# A helical minibinder against a cyclic phosphodiesterase

A strand-borne histidine, part of a His-x-Thr motif, marks this site on the RNA 2',3'-cyclic phosphodiesterase from Halobacillus. Around it lie an exposed phenylalanine and several basic side chains. The binder is a small protein of three helices. Nothing here is measured: all structures and binding effects are computational predictions.

Target sequence: MTSHYFIGIPLSNELKFKMEEWQAVLSKHMDYKVWTHPEDFHITLKFLGASSLEEVEEWVKQLDAENWPSAFQVRIGPAGYFGDEKKPRVFFAEVSLNNPLMKMKEKVELTASLVGSPPDKRKYAPHVTLAKKHIAGVSPIFNKENIMIDSYIMTINKFHLYKIYPQREAKYECISEIRLRGGMEDGSAH

Starting binder sequence: MTEKELRQAFEDASVNKEIFSEYSHAYSAEQVKELDKQFDELFKILKKAAEDAGLLDEFKPYLQ

Backbone model:
């Protein structure tokens, strides 16, 4: 029996609240089959696929042994979409693909290759999924309504190896957390 | 199909559909439409298999 795993970046509590607020506004305009559970908001780095316990143990070992870059910031927002502009298939918050994030993605790919995970040849488009599988309504982006045009800065100071439980409402369990150097996790220190 | 085989099949299908959604920008509009149809048919097959095994209630969470 195998389970599925991916490497991703959790959102800060502040950004989780902002993304929930966006979902509430979006739901006044459109209906989707799947709305991302607030505990599941993330930025995907790489899907690792179905894996045995032995493979997972090796990934944890390789991720822990790697020298990751220092903490950095990304911009989250404005709203974006995949699919039709009027009736988007997937609705999300954009994530800036800056140089540190690109380097992190590249290093994740190299680290995964040590465990035999093939490189992902698809174009990396970092984002935070809010809703998927459109049912009804028309996007406020298409109507040029001034909603969800804001952007926020979030510090990336850690990332996770997640196990996927597709039958759960909140689907992702953090199996391992890798912390980056130099990020503040709490407010101001004394 | 046994309960174990059904669970593995539902897990694989659910996650592969999730990955497809996250990477739908890598496909043409025609490919997205075809893949959506293929996933819909796959879940119909799995639902039928669960019904035939008397396990539909067990696997309803995957059919959301």
């Amino acid at each position: 029996m195998t389970s599925h795993y991916f490497i991703g970046i959790p959102l800060s509590n502040e950004l989780k609240f902002k993304m929930e607020e966006w979902q509430a506004v979006l739901s006044k305009h459109m209906d989707y089959k799947v709305w991302t559970h607030p505990e599941d908001f993330h930025i995907t780095l790489k899907f690792l696929g179905a894996s045995s316990l032995e493979e997972v143990e090796e990934w944890v070992k390789q991720l822990d042994a790697e020298n990751w870059p220092s903490a950095f910031q990304v911009r989250i927002g404005p709203a974006g979409y995949f699919g039709d502009e009027k009736k988007p298939r997937v609705f999300f918050a954009e994530v800036s693909l800056n140089n540190p994030l690109m380097k992190m993605k590249e290093k994740v790919e190299l680290t995964a290759s040590l465990v035999g995970s093939p490189p992902d040849k698809r174009k990396y488009a970092p984002h935070v999924t809010l809703a998927k599988k459109h049912i009804a309504g028309v996007s406020p982006i298409f109507n040029k309504e001034n909603i969800m045009i804001d952007s926020y800065i979030m510090t990336i100071n850690k990332f996770h190896l997640y196990k996927i439980y597709p039958q759960r409402e909140a689907k992702y369990e953090c199996i391992s957390e890798i912390r980056l150097r130099g990020g503040m996790e709490d407010g101001s220190a004394h | 199909m046994t309960e174990k085989e059904l669970r593995q099949a539902f897990e694989d299908a659910s996650v592969n559909k999730e990955i497809f959604s996250e990477y739908s920008h890598a496909y043409s509009a025609e490919q997205v439409k075809e893949l959506d149809k293929q996933f819909d048919e796959l879940f119909k097959i799995l639902k039928k298999a669960a019904e035939d095994a008397g396990l539909l209630d067990e696997f309803k969470p995957y059919l959301q």

The binder's first helix runs from the target's N-terminus past His4, Ile164 and Pro166 to Phe47 and His127. Its second helix reaches target Arg89 and Lys133, and its third meets Pro166 and Gln167. Each mutant is made from, and compared with, the best design so far, called the parent.

## Glu18Ala

Glu18Ala is predicted to be neutral, and the parent stays. In the first helix, Glu18 lies against target Tyr172 and hydrogen-bonds to it, whereas alanine only grazes Lys132. Elsewhere, binder Gln8 leaves target Met1, and binder Asp40 loses its salt bridge to Lys133. The bond to Tyr172 appears dispensable.

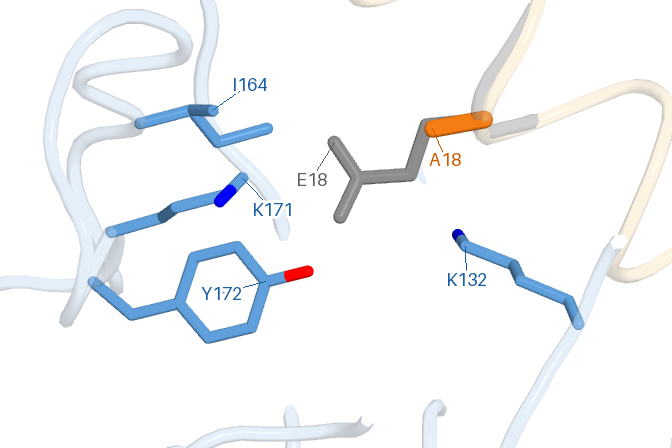
Glu18Ala with target Lys132, Ile164, Lys171 and Tyr172, showing the old side chain in gray, the new one in orange and target residues in blue. These views use one predicted model apiece and draw its polar contacts as dashes; the text counts only contacts that most of the models share.

## Lys4Glu/His25Gly

Lys4Glu/His25Gly ranks better and becomes the parent. Both changes are in the first helix. Lys4 rests on target Met1, which glutamate hardly reaches. His25 packs against target Phe82 and Ala125 and hydrogen-bonds to the Lys123 backbone, while glycine merely brushes Phe82. Binder Ala26 also leaves Arg122.

These losses do not explain the gain. Added negative charge may suit a basic site, or glycine may ease the turn at the helix end, but neither change is tested alone.

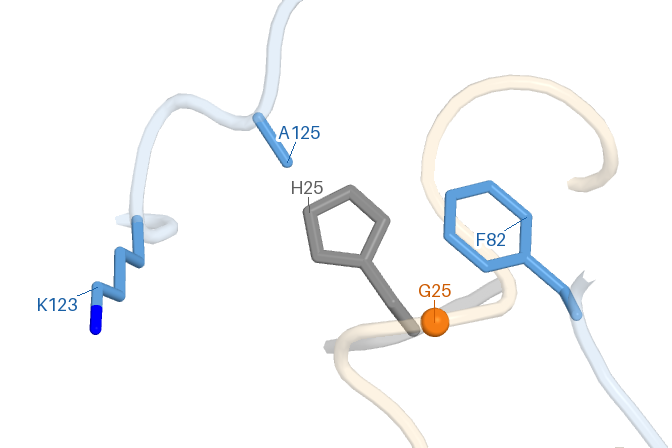
His25Gly with target Phe82, Lys123 and Ala125.

## Ile19Val

With Ile19Val, predicted affinity is essentially unchanged, so the change is not kept. Both side chains pack against target Phe47, and binder Ala26 regains contact with Arg122. Valine is also branched and nonpolar, and it seems to cover the ring well enough with one carbon fewer.

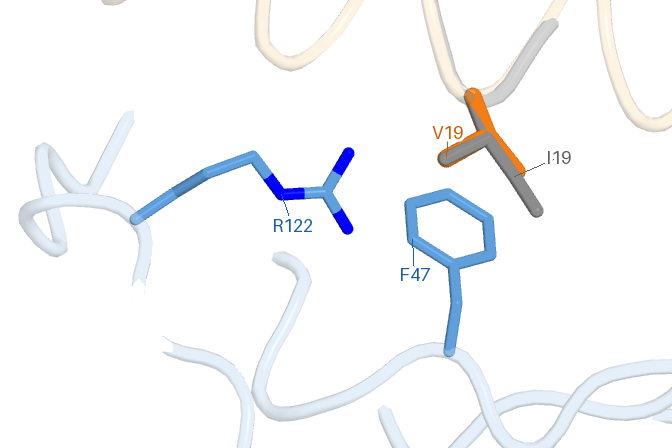
Ile19Val with target Phe47 and Arg122.

## Arg7Ile

Arg7Ile ranks level with the parent and is set aside. Early in the first helix, arginine and isoleucine both lean on target Met1. The contact probably needs only some hydrocarbon surface, which the stem of arginine already supplies.

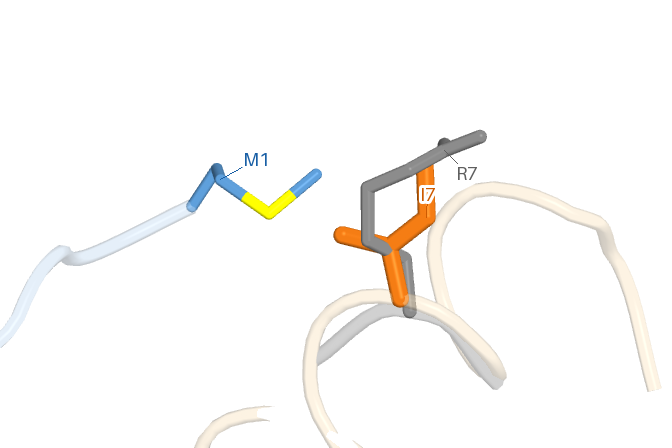
Arg7Ile with target Met1.

## Gln8Ser/Val15Arg

Gln8Ser/Val15Arg is expected to hurt greatly and is dropped. In the parent, Gln8 hydrogen-bonds to target Thr2, including its backbone, and Val15 nestles against His4 and Ile164. The mutant cannot be placed reliably on the target, so its contacts are unknown. Serine may be too short to reach Thr2, and arginine too large and charged for the valine's place. Either could account for the result.

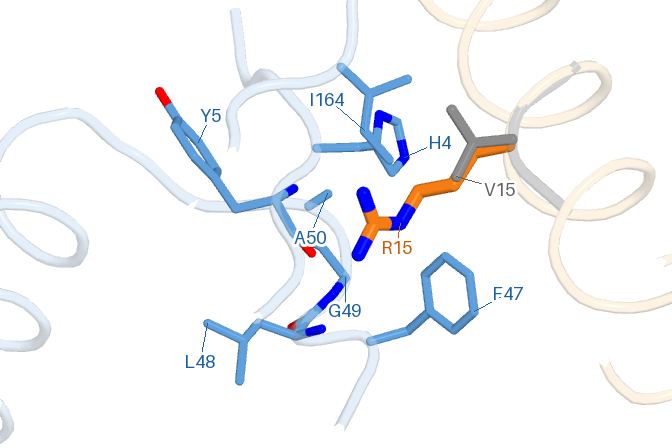
Val15Arg laid onto the parent's pose, with target His4, Tyr5, Phe47, Leu48, Gly49, Ala50 and Ile164.

## Ser14Ala/Gly25Glu

Predicted affinity is much lower for Ser14Ala/Gly25Glu, and the parent stands. Alanine keeps the serine's contact with target Pro166, while Glu25 presses against Phe82, which glycine only skims. Target Arg89 loses its hydrogen bond to binder Ser21 and its salt bridge to Asp36, bonding to Ser24 instead. Binder Glu22 gains a salt bridge to Lys132, and Glu11 meets Met1.

A carboxylate beside an aromatic ring, together with the rearrangement at Arg89, is a plausible cause, although the two changes are not separated.

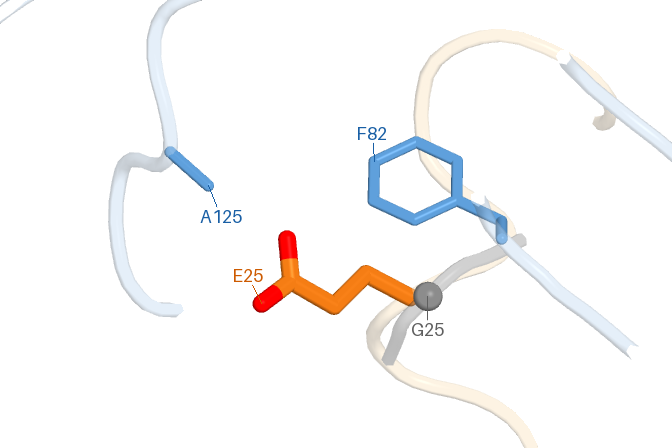
Gly25Glu with target Phe82 and Ala125.

## Val15Ala

Val15Ala is predicted to be strongly deleterious and is discarded. Valine spans target His4 and Ile164, but alanine reaches only His4. Binder Ser21 trades its hydrogen bond to Arg89 for contact with Lys132, Val32 settles against Arg89, and the Asp40 salt bridge to Lys133 disappears.

This single change isolates position 15. Removing the valine's methyl groups probably leaves a gap beside Ile164. Together with the arginine mutant, it suggests a need for a nonpolar side chain of closely matched size.

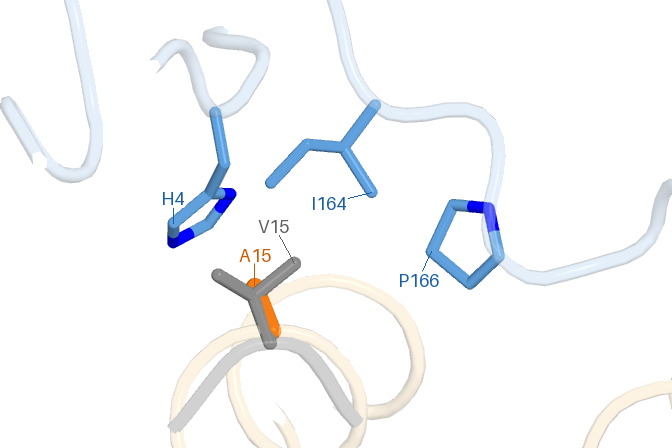
Val15Ala with target His4, Ile164 and Pro166.

## Glu18Leu

Glu18Leu is expected neither to help nor to hurt, and glutamate stays. In this parent, Glu18 forms a salt bridge to target Lys171 as well as bonding to Tyr172. Leucine makes only glancing contact with Lys132, Ile164 and Tyr172. Polar bonds exposed to water often contribute little, which may be why these are not missed.

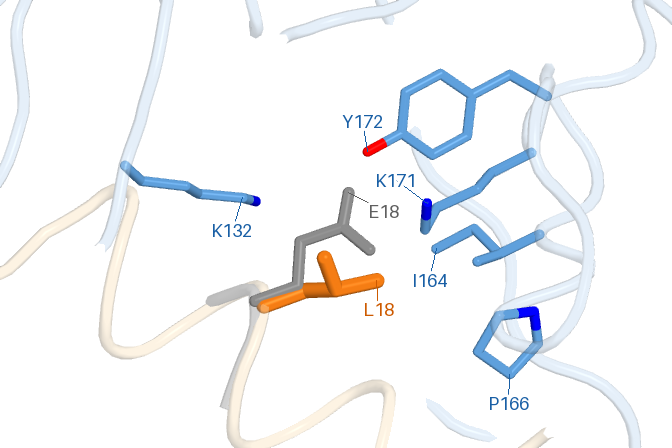
Glu18Leu with target Lys132, Ile164, Pro166, Lys171 and Tyr172.

## Gln8Val/Glu18Val

Gln8Val/Glu18Val ranks far worse and is not carried forward. Val8 cannot make the glutamine's hydrogen bonds to target Thr2 and finds no stable partner. Val18 exchanges Lys171 and Tyr172 for packing on Phe47, and binder Asp12 stops packing against His4.

Since position 18 tolerates alanine and leucine, suspicion falls on the loss of Gln8. However, valine is a relatively poor helix former and could contribute at either position.

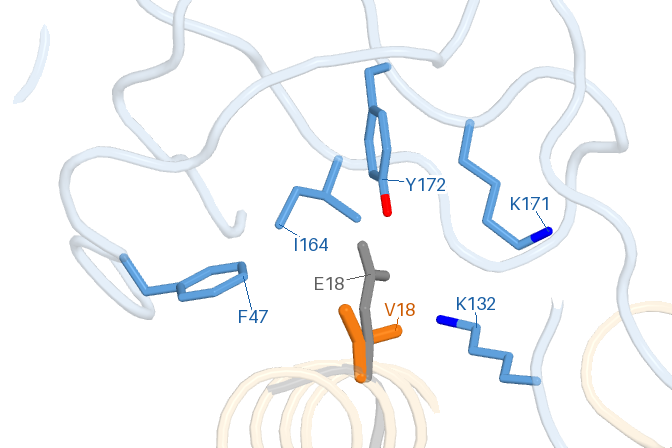
Glu18Val with target Phe47, Lys132, Ile164, Lys171 and Tyr172.

## Asp36Tyr

Asp36Tyr is expected to reduce affinity, so aspartate remains. From the second helix, Asp36 forms a salt bridge with target Arg89, whereas tyrosine only packs against it. Binder Phe20 and Ser21 also lose their hold on Arg89. New contacts, from binder Val32 to Arg89, Tyr27 to Arg122 and Glu11 to Met1, do not compensate. The arginine seems to prefer an opposite charge to an aromatic neighbour.

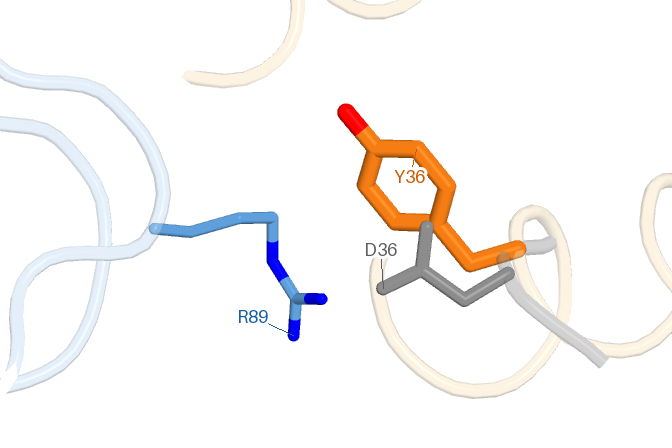
Asp36Tyr with target Arg89.

## Asp12Gln/Ser14Ile

Asp12Gln/Ser14Ile leaves predicted affinity about where it is, and neither change is kept. Glutamine preserves the aspartate's hydrogen bond to target His4, though not its packing. Isoleucine sits against Pro166 as serine does, and binder Val32 gains contact with Arg89. Unless the effects cancel, position 12 can work without a charge and position 14 has room for more bulk.

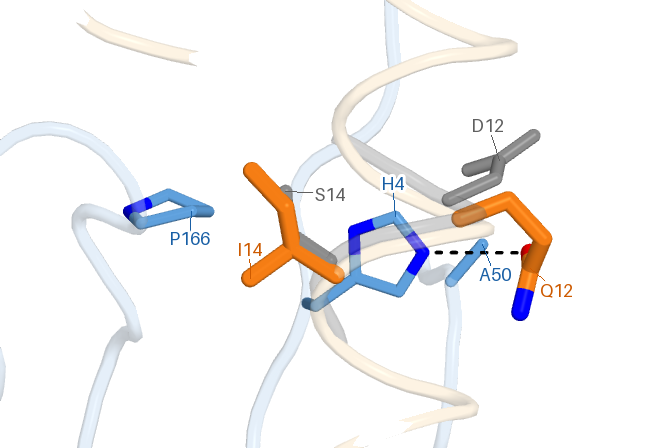
Asp12Gln/Ser14Ile with target His4, Ala50 and Pro166.

## Glu11Ile

Glu11Ile is predicted to be beneficial and gives the new parent. Both residues pack from the first helix onto target Pro166, and the only other difference is that binder Asp12 no longer packs against His4. The gain therefore probably comes from the nature of the contact. Proline presents a nonpolar ring, which isoleucine can cover without drawing a carboxylate away from water.

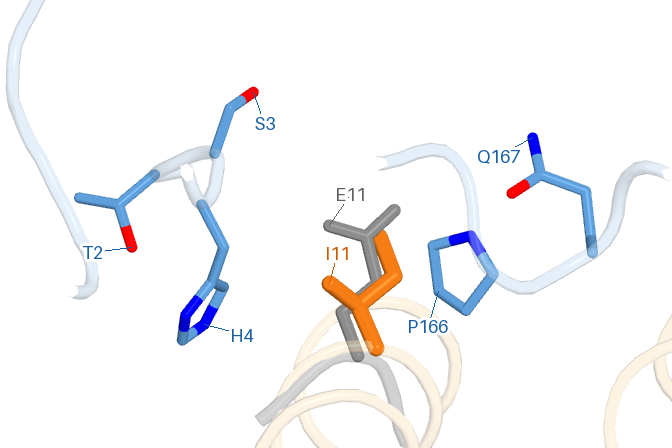
Glu11Ile with target Thr2, Ser3, His4, Pro166 and Gln167.

## Glu18Met

Glu18Met ranks about the same as its parent and is passed over. Methionine gives up Tyr172 and lies against target Ile164, while binder Val15 gains contact with Pro166. As with alanine and leucine, replacing the glutamate makes little difference, suggesting that position 18 carries little of the interface.

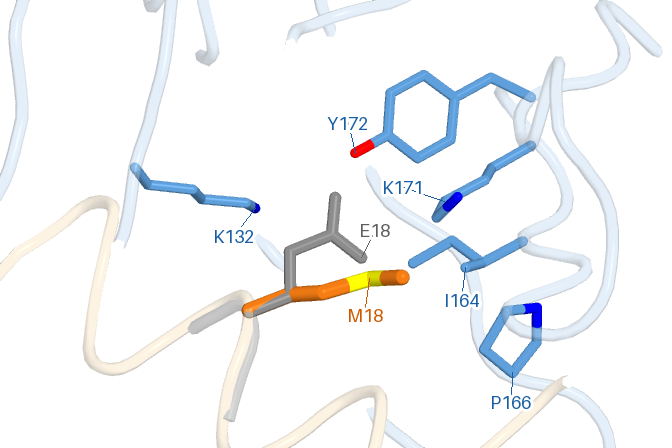
Glu18Met with target Lys132, Ile164, Pro166, Lys171 and Tyr172.

## Asp12Glu/Glu22Arg

For Asp12Glu/Glu22Arg, predicted affinity is far lower, and the parent is retained. Glu22 hydrogen-bonds to target Thr44 and His127 and packs against Phe47. Arginine keeps a bond to Thr44 but leaves His127 and Phe47 for Phe6 and Tyr172. Meanwhile, Glu12 fails to hold His4, and binder Gln8 loses its bonds to Thr2.

A positive charge may be unwelcome in a groove flanked by basic residues. Yet both ends of the first helix are disturbed, so the loss cannot be assigned to one change.

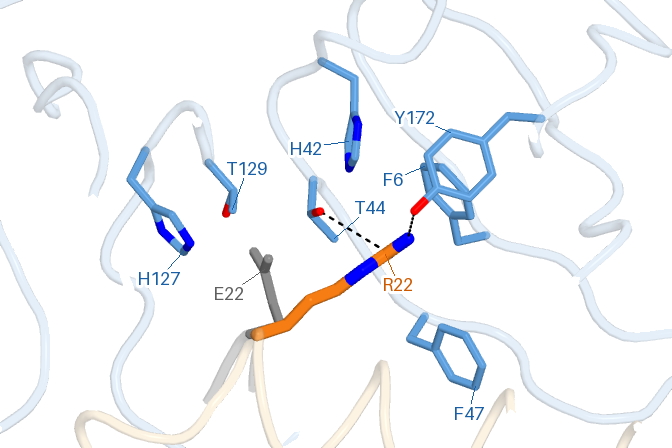
Glu22Arg with target Phe6, His42, Thr44, Phe47, His127, Thr129 and Tyr172.

## Lys17Glu

Lys17Glu is expected to enhance affinity and is carried forward. Midway along the first helix, Lys17 sits close to target Lys33 and Lys133, whose charges match its own. Glutamate instead forms a salt bridge with Lys133. Turning repulsion into attraction probably explains the gain, even though binder Phe20 loses contact with Arg89.

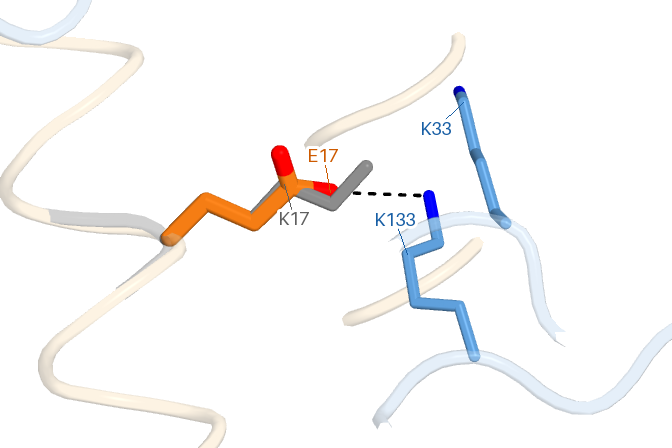
Lys17Glu with target Lys33 and Lys133.

## The final design

The best design overall carries Lys4Glu/Glu11Ile/Lys17Glu/His25Gly. It ranks far better than the starting binder, and its interface is predicted with confidence.

Final binder sequence: MTEEELRQAFIDASVNEEIFSEYSGAYSAEQVKELDKQFDELFKILKKAAEDAGLLDEFKPYLQ

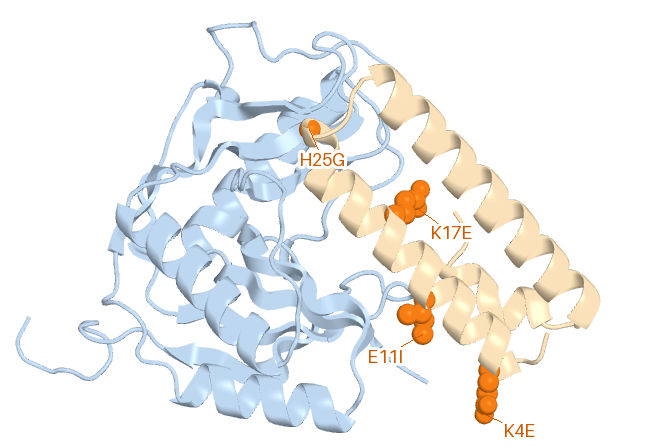
The final complex, with the target in pale blue, the binder in pale orange and side chains that differ from the start as orange spheres.

## What this target wants from a binder

The predictions favor nonpolar side chains along the first helix: valine at binder position 15 against target His4 and Ile164, isoleucine at 11 against Pro166, and isoleucine or valine at 19 against Phe47. They also favor acidic partners for the target's basic residues, with Glu17 facing Lys133 and Asp36 facing Arg89.

Evidence from paired changes is less certain. It supports keeping binder Gln8 for target Thr2, a hydrogen-bonding residue at 12 for His4, Glu22 for His127, and Gly25 together with Glu4. Positions 7 and 18 accept varied side chains, and position 14 may too.

The predictions argue against shrinking Val15, placing lysine at 17 beside the target's lysines, and trading the Asp36 salt bridge for aromatic packing. More tentatively, they disfavor arginine at 15 or 22 and glutamate at 25.